The target is a DUF5615 domain-containing protein from Phyllobacteriaceae.

Target sequence: MRYLVDECLGHSIVRNLREAGHDVKWVGESSGGIPDEMVLAWSVDENRILLTQDFDFGELIFGRGYHAIGVVIIQIADFSGSWEEIAAATMKRLADLQQGFAGHLTVFGRDRVKSRSLPAL

Starting nanobody, numbered sequentially along the chain: QVQLQESGGGLVQAGGSLRLSCAASGSTSSIVASGWYRQAPGKEREFVAAIMRSGLTLYADSVKGRFTISRDNAKNTVYLQMNSLKPEDTAVYYCAVLADGGRWYMYWGQGTQVTVSS

Predicted structure:
């Protein structure tokens, strides 16, 4: 998969995605904050699924009409355990769900998933 | 490093037009996105428009159909054509670019004032 990972997701998620063979760009490798509109536009321009914890991306898309390839909001606080246990559980959920990411806003935590079709371009 | 210089702001009557320019210098080959934000007194900075390296454009709903973003790659310059201006368009307009130089950098211009009188 081709991903753009928002700054709020940790280095551990990014590393595990890259080790699994995904093409990952990470906002956290920036020297300063990048506005959400630019993050979203960048994900579209490079044909990447956006991974984030920030529900504000949902409002940009559905409330303000911005475009996306696919957006995944991960509720990391839903997970428990060591760092490594959280990363492993997150990676398993991503692998199980990833075929449904394109064209959708997907919100998942430990036990739940919700998906909503993105507005037509 | 990327440096940005906005120009083209000014005073215009409602219904009029202005064209803003943003000239980029320095490591301009690393620019992946360029855009405009604006900030009215007492309000938060808000998104106006962006143009991607691919040529894909995005607009805020409040300006769609009235504003057009464009780019001249030979001049490393991004333009914002603003038509059918309204008093609520009054703001300082900031050029912004996202650059990929191995690390991600967001650069901002110093802003240009646009004032639309009724």

All structures and binding changes described here are computational predictions, not experimental observations.

The first design makes the mutation Y59F in the binder's CDR2, and predicted binding is essentially unchanged. Either ring only grazes target Tyr66, so the hydroxyl appears to contribute little. The starting nanobody remains the running best.

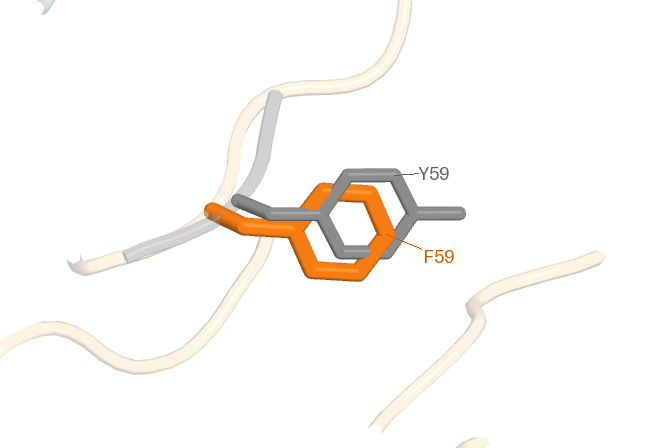
Y59F, with no target residue near enough to draw; close-ups show old side chains in gray, new ones in orange and target residues in blue. Only one of the repeated predictions is pictured each time, with dashes for its possible hydrogen bonds; only those that persist from model to model count as bonds in the text.

S54A, also in CDR2, is predicted to impair binding. Binder Ser54 hydrogen-bonds to target Asp45 through both its backbone and its side chain. The mutant cannot be placed reliably on the target, but losing the hydroxyl that pairs with this carboxylate is a likely cause.

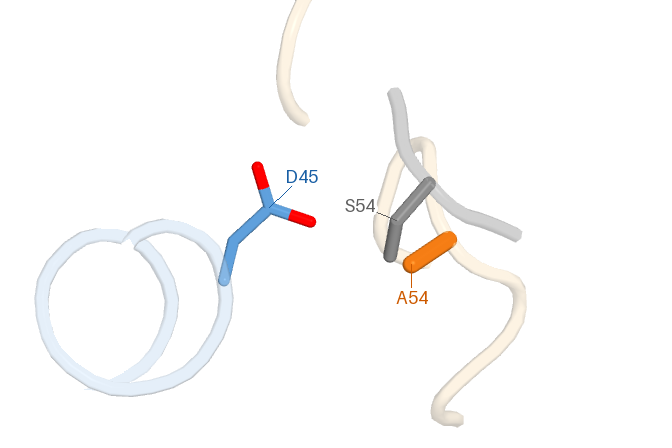
S54A beside target Asp45.

The CDR3 pair D100P/R103S brings a predicted loss. Binder Asp100 forms a salt bridge with target Lys25, while Arg103 only brushes target Glu29. The new binding geometry is uncertain. Proline removes the charge and constrains the loop, though its effect cannot be separated from that of R103S.

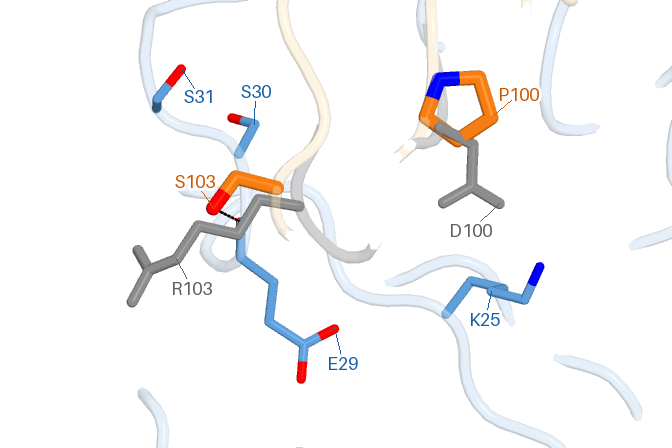
D100P/R103S with target Lys25, Glu29, Ser30 and Ser31.

With G35V/L56G/L58F/L98F, spread over all three CDRs, the modelled interface deteriorates. In the running best, Gly35 lies near target Met38, Leu56 meets target Val44, Leu58 covers target Ala41 and Tyr66, and Leu98 rests on target Ile34 and Trp42. Removing one side chain and enlarging three may spoil this fit, but no dependable structure shows how.

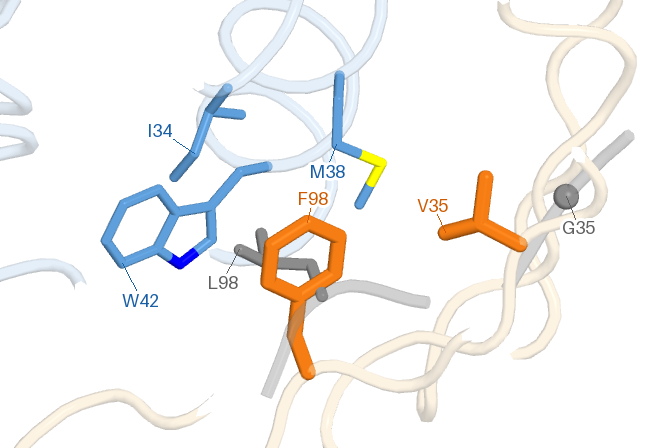
G35V and L98F with target Ile34, Met38 and Trp42.

L98N in CDR3 has a roughly neutral predicted effect and is not kept. Asn98 retains the contact with target Trp42 but not with Ile34. Other contacts shift in both directions: binder Ala33 reaches target Trp42, for example, while binder Trp104 loses its hydrogen bond to the target's Trp26 backbone. An uncharged polar side chain seems tolerable here.

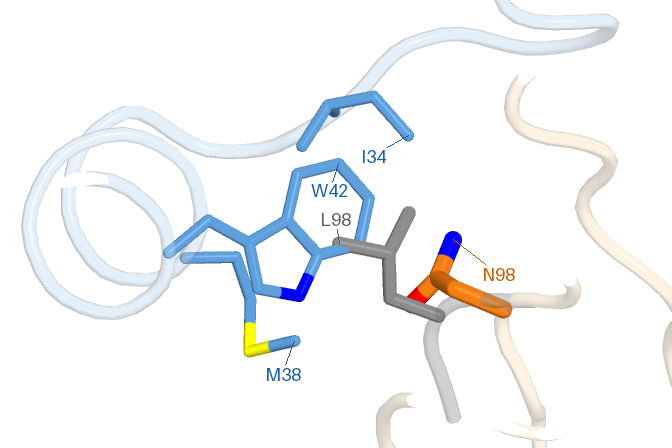
L98N among target Ile34, Met38 and Trp42.

The V32L/M52L design is expected to be a weaker binder. Val32 in CDR1 sits at the edge of target Trp42 and Asp45, and Met52 in CDR2 lies against target Ala41 and Asp45. Branched leucine may fit less well than flexible methionine, but the mutant's placement is unresolved and either change could be responsible.

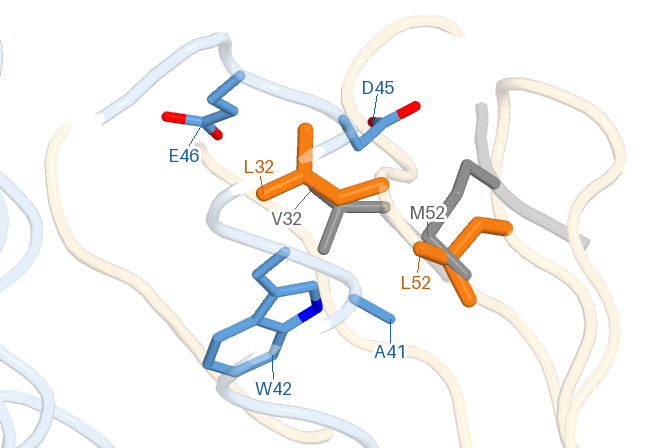
V32L/M52L with target Ala41, Trp42, Asp45 and Glu46.

For L98E, the predicted effect is negative, and no convincing complex emerges. Since asparagine is tolerated at this binder position, the likely difficulty is burying a negative charge against target Ile34 and Trp42, where the leucine sits.

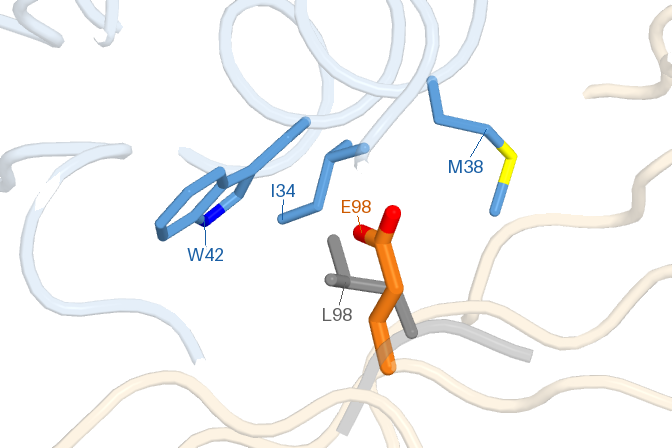
L98E among target Ile34, Met38 and Trp42.

L58R/Y105W is predicted to impair binding. It puts a charge where CDR2 Leu58 meets target Ala41 and Tyr66, and a larger ring where CDR3 Tyr105 meets target Ser31. Either could disturb the packing, and the new contacts cannot be assigned with confidence.

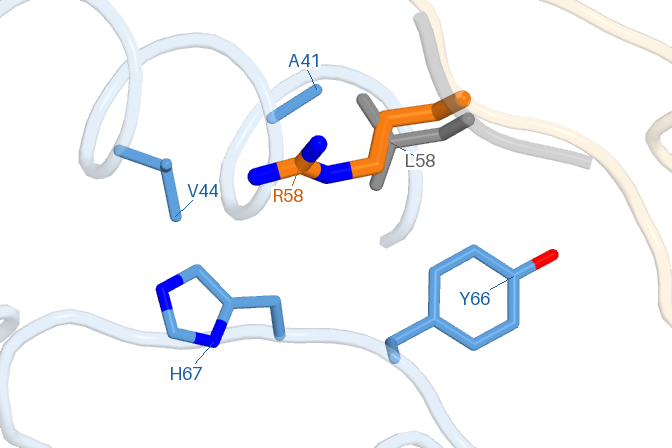
L58R with target Ala41, Val44, Tyr66 and His67.

A33R in CDR1 gives a predicted loss. The methyl group of binder Ala33 sits directly against target Met38. A long, charged arginine probably suits this nonpolar spot poorly, although there is no trustworthy model of the mutant complex to confirm it.

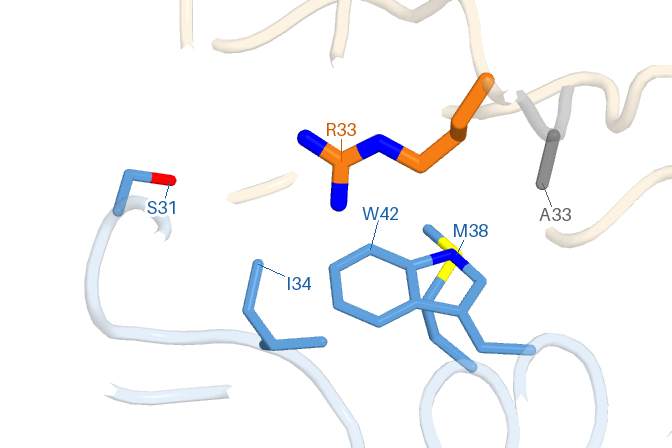
A33R with target Ser31, Ile34, Met38 and Trp42.

With W104L in CDR3, the modelled interface improves, and this design becomes the running best. Binder Trp104 hydrogen-bonds to the target backbone at Trp26 and Ser31 and contacts target Val27, Glu29, Ser30, Ile34 and Trp42. Leu104 keeps only Val27 and Trp42. These are suitable hydrophobic partners for leucine, but the contacts alone do not explain the gain.

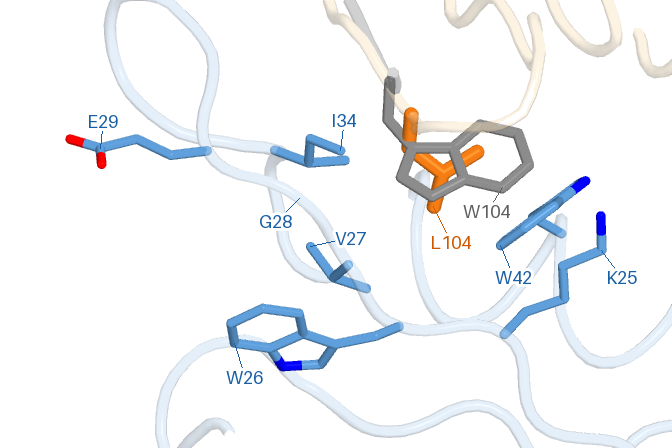
W104L with target residues including Trp26, Val27, Glu29, Ile34 and Trp42.

On this Leu104 background, R53T/S54A/D100N/R103D produces a large predicted loss. The two binder arginines make only glancing contacts, whereas Ser54 hydrogen-bonds to target Asp45 and Asp100 pairs with target Lys25. Removing those interactions and placing an acid near target Glu29 could all contribute. The binding mode is unresolved, and only S54A has been tested alone.

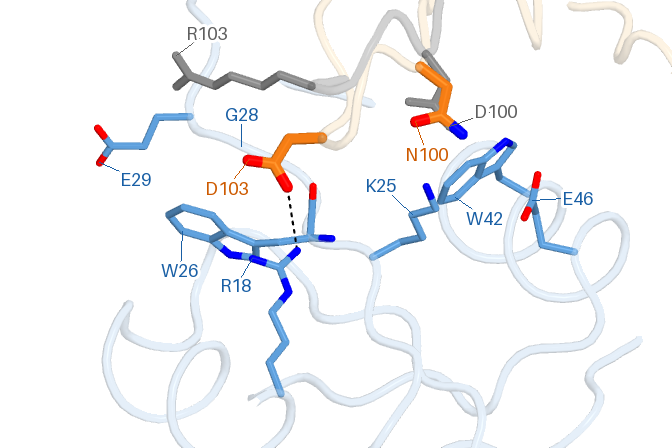
D100N and R103D with target residues including Lys25, Gly28, Glu29 and Glu46.

S30G/M52L/D100Y/L104Y is expected to be a much weaker binder. Binder Ser30 has no stable partner, but Met52 lies against target Ala41, Trp42 and Asp45, Asp100 bridges to target Lys25, and Leu104 meets target Val27 and Trp42. Two new tyrosines might crowd CDR3, yet without a reliable structure no single mutation can be blamed.

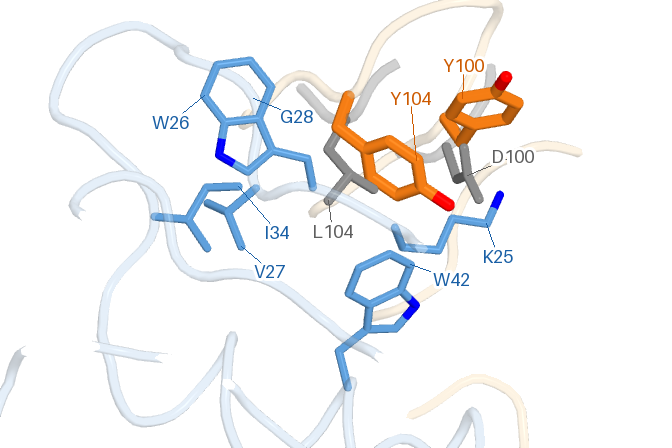
D100Y and L104Y laid onto the earlier design's pose, near target Lys25, Val27, Ile34 and Trp42.

Y105R in CDR3 leaves predicted binding about where it was and is not carried forward. The tyrosine skims target Glu29 and Ser30, and the arginine skims target Ser30 and Ser31, suggesting a peripheral position. A hydrogen bond from binder Tyr37 to target Glu37 appears without an evident benefit.

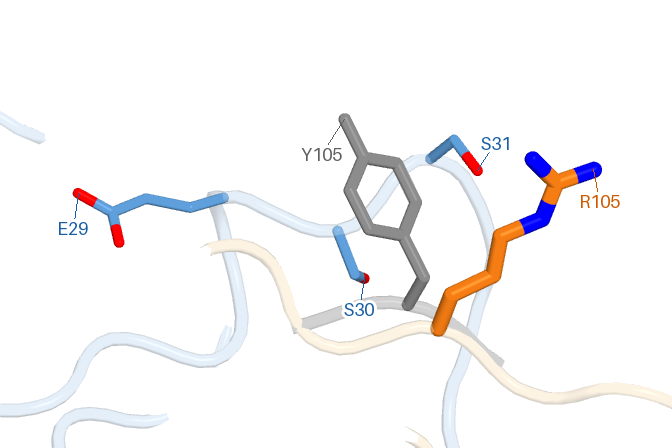
Y105R beside target Glu29, Ser30 and Ser31.

L56Y in CDR2 yields a predicted gain and joins the running best. Leu56 by now makes only slight contact with target Val44, whereas Tyr56 rests on both Ala41 and Val44 of the target helix. The larger ring probably covers this nonpolar patch more fully. The bond from binder Tyr37 to target Glu37 appears here too.

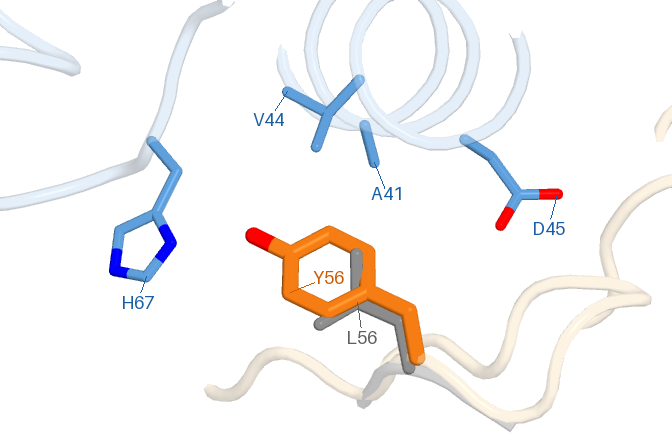
L56Y with target Ala41, Val44, Asp45 and His67.

A50F/M52F adds two rings to CDR2, and the predicted effect is negative. Phe50 contacts target Met38 as alanine does, and Phe52 adds target Met38 and Trp42 to methionine's partners, Ala41 and Asp45. However, binder Leu58, Met106 and Trp108 lose their contacts with target Ala41, Ile34 and Pro35, respectively. The extra bulk may hold the surrounding surfaces apart.

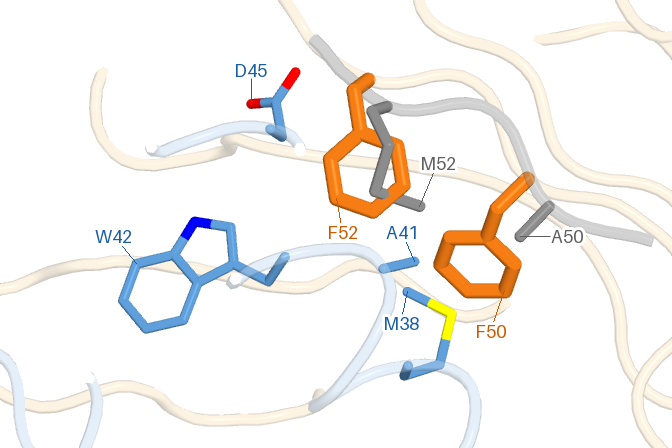
A50F/M52F with target Met38, Ala41, Trp42 and Asp45.

L98M is predicted to improve binding and is carried forward. Binder Met98 meets the same target residues as leucine, Ile34 and Trp42, while binder Ala50 slips away from target Met38. A flexible hydrophobic chain may settle more comfortably here, but the contacts offer no clear explanation.

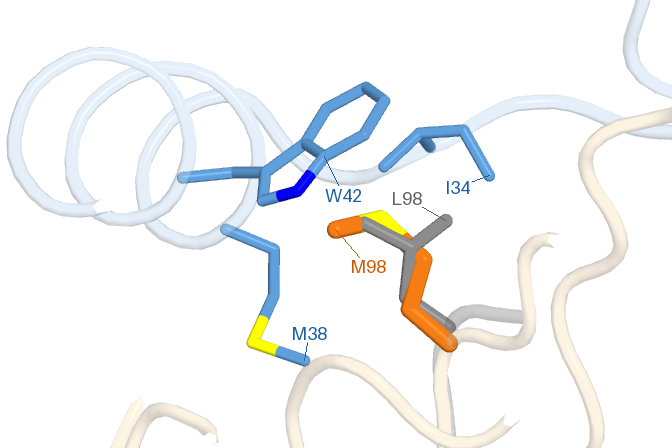
L98M among target Ile34, Met38 and Trp42.

With M52L/L104W, the modelled interface deteriorates sharply. Leu52 keeps target Ala41 and Asp45. Compared with leucine, Trp104 retains target Trp42 but trades Val27 and Ile34 for the charged Lys25 and Glu46. Binder Asp100 comes close to the like-charged target Glu46, binder Tyr37 loses its bond to target Glu37, and binder Tyr56 leaves target Val44. This suggests a wider disturbance, to which either mutation may contribute.

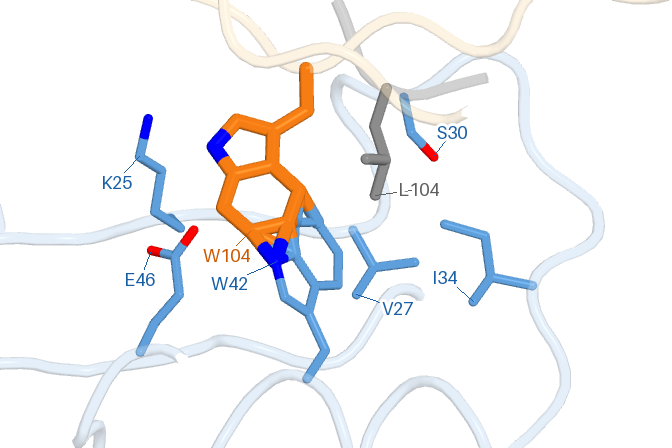
L104W with target Lys25, Val27, Ser30, Ile34, Trp42 and Glu46.

For A50I/R103F, the predicted effect is positive, making it the running best. In CDR2, Ile50 fits against target Glu37 and Met38, where alanine scarcely reaches Met38. In CDR3, Phe103 lies along target Glu29, Ser30 and Ser31, where arginine only grazes Glu29. Among other shifts, binder Leu104 gains a backbone hydrogen bond with target Glu29. Both mutations appear to fill underused space, and neither can take sole credit.

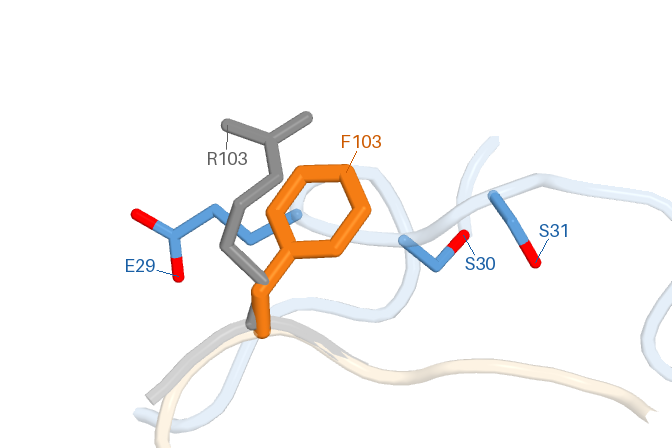
R103F beside target Glu29, Ser30 and Ser31.

V32I/L58V/M98L/L104Y is expected to be a stronger binder and is kept. Ile32 firms up a marginal contact with target Trp42, Val58 still meets target Tyr66, and Leu98 preserves the packing against target Ile34, Met38 and Trp42. Tyr104 keeps the backbone bonds to target Glu29 and Ser31 and the contacts with Ser30 and Trp42, but not Ile34. Binder Ile50 gains target Ala41 and binder Tyr56 gains target Asp45, while the salt bridge to target Lys25 disappears. Closer packing on the helix may explain the gain, which belongs to the four mutations together.

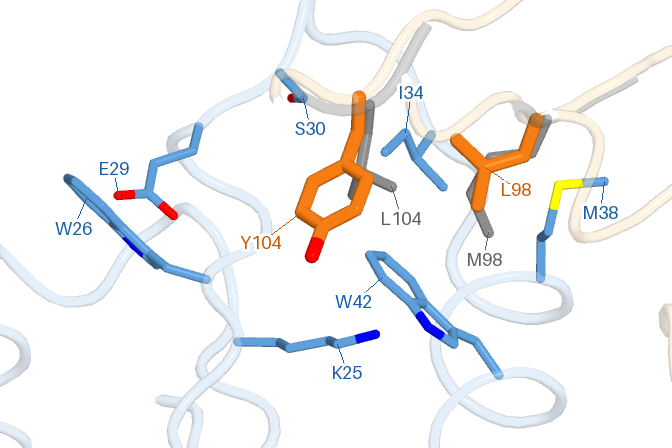
M98L and L104Y with target residues including Glu29, Ser30, Ile34, Met38 and Trp42.

This last design is the best overall. It differs from the start by V32I/A50I/L56Y/L58V/R103F/W104Y, has a confidently modelled interface and is expected to be a much stronger binder than the starting nanobody.

Final sequence: QVQLQESGGGLVQAGGSLRLSCAASGSTSSIIASGWYRQAPGKEREFVAIIMRSGYTVYADSVKGRFTISRDNAKNTVYLQMNSLKPEDTAVYYCAVLADGGFYYMYWGQGTQVTVSS

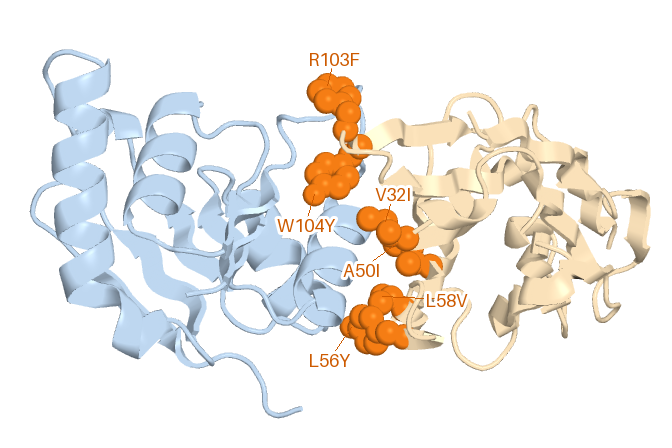
The final complex, with the target in pale blue, the binder in pale orange and side chains that differ from the start as orange spheres.

The predictions favor a binder that covers target Ile34, Pro35 and the helix from Glu37 to Asp45 with well-fitted, mostly hydrophobic side chains. On the binder, that means isoleucine at 32 and 50, a small alanine at 33, methionine at 52, tyrosine at 56 and leucine or methionine at 98. Binder Tyr37, Met106 and Trp108 surround target Pro35, while binder Phe47 and an aliphatic residue at 58 meet target Tyr66. The hydroxyls of binder Ser54 and Tyr37 supply hydrogen bonds to target Asp45 and Glu37. Along the target's Glu29 to Ser31 loop, the favored designs carry Phe103 and leucine or tyrosine at 104, with backbone hydrogen bonds between the loops. The salt bridge to target Lys25 appears dispensable in that setting.

The predictions argue against arginine at binder position 33, glutamate at 98, tryptophan at 104 and removal of the Ser54 hydroxyl. They also disfavor paired phenylalanines at 50 and 52. Every design that replaces Met52 shows a predicted loss, though always alongside other mutations, so keeping it is the cautious choice.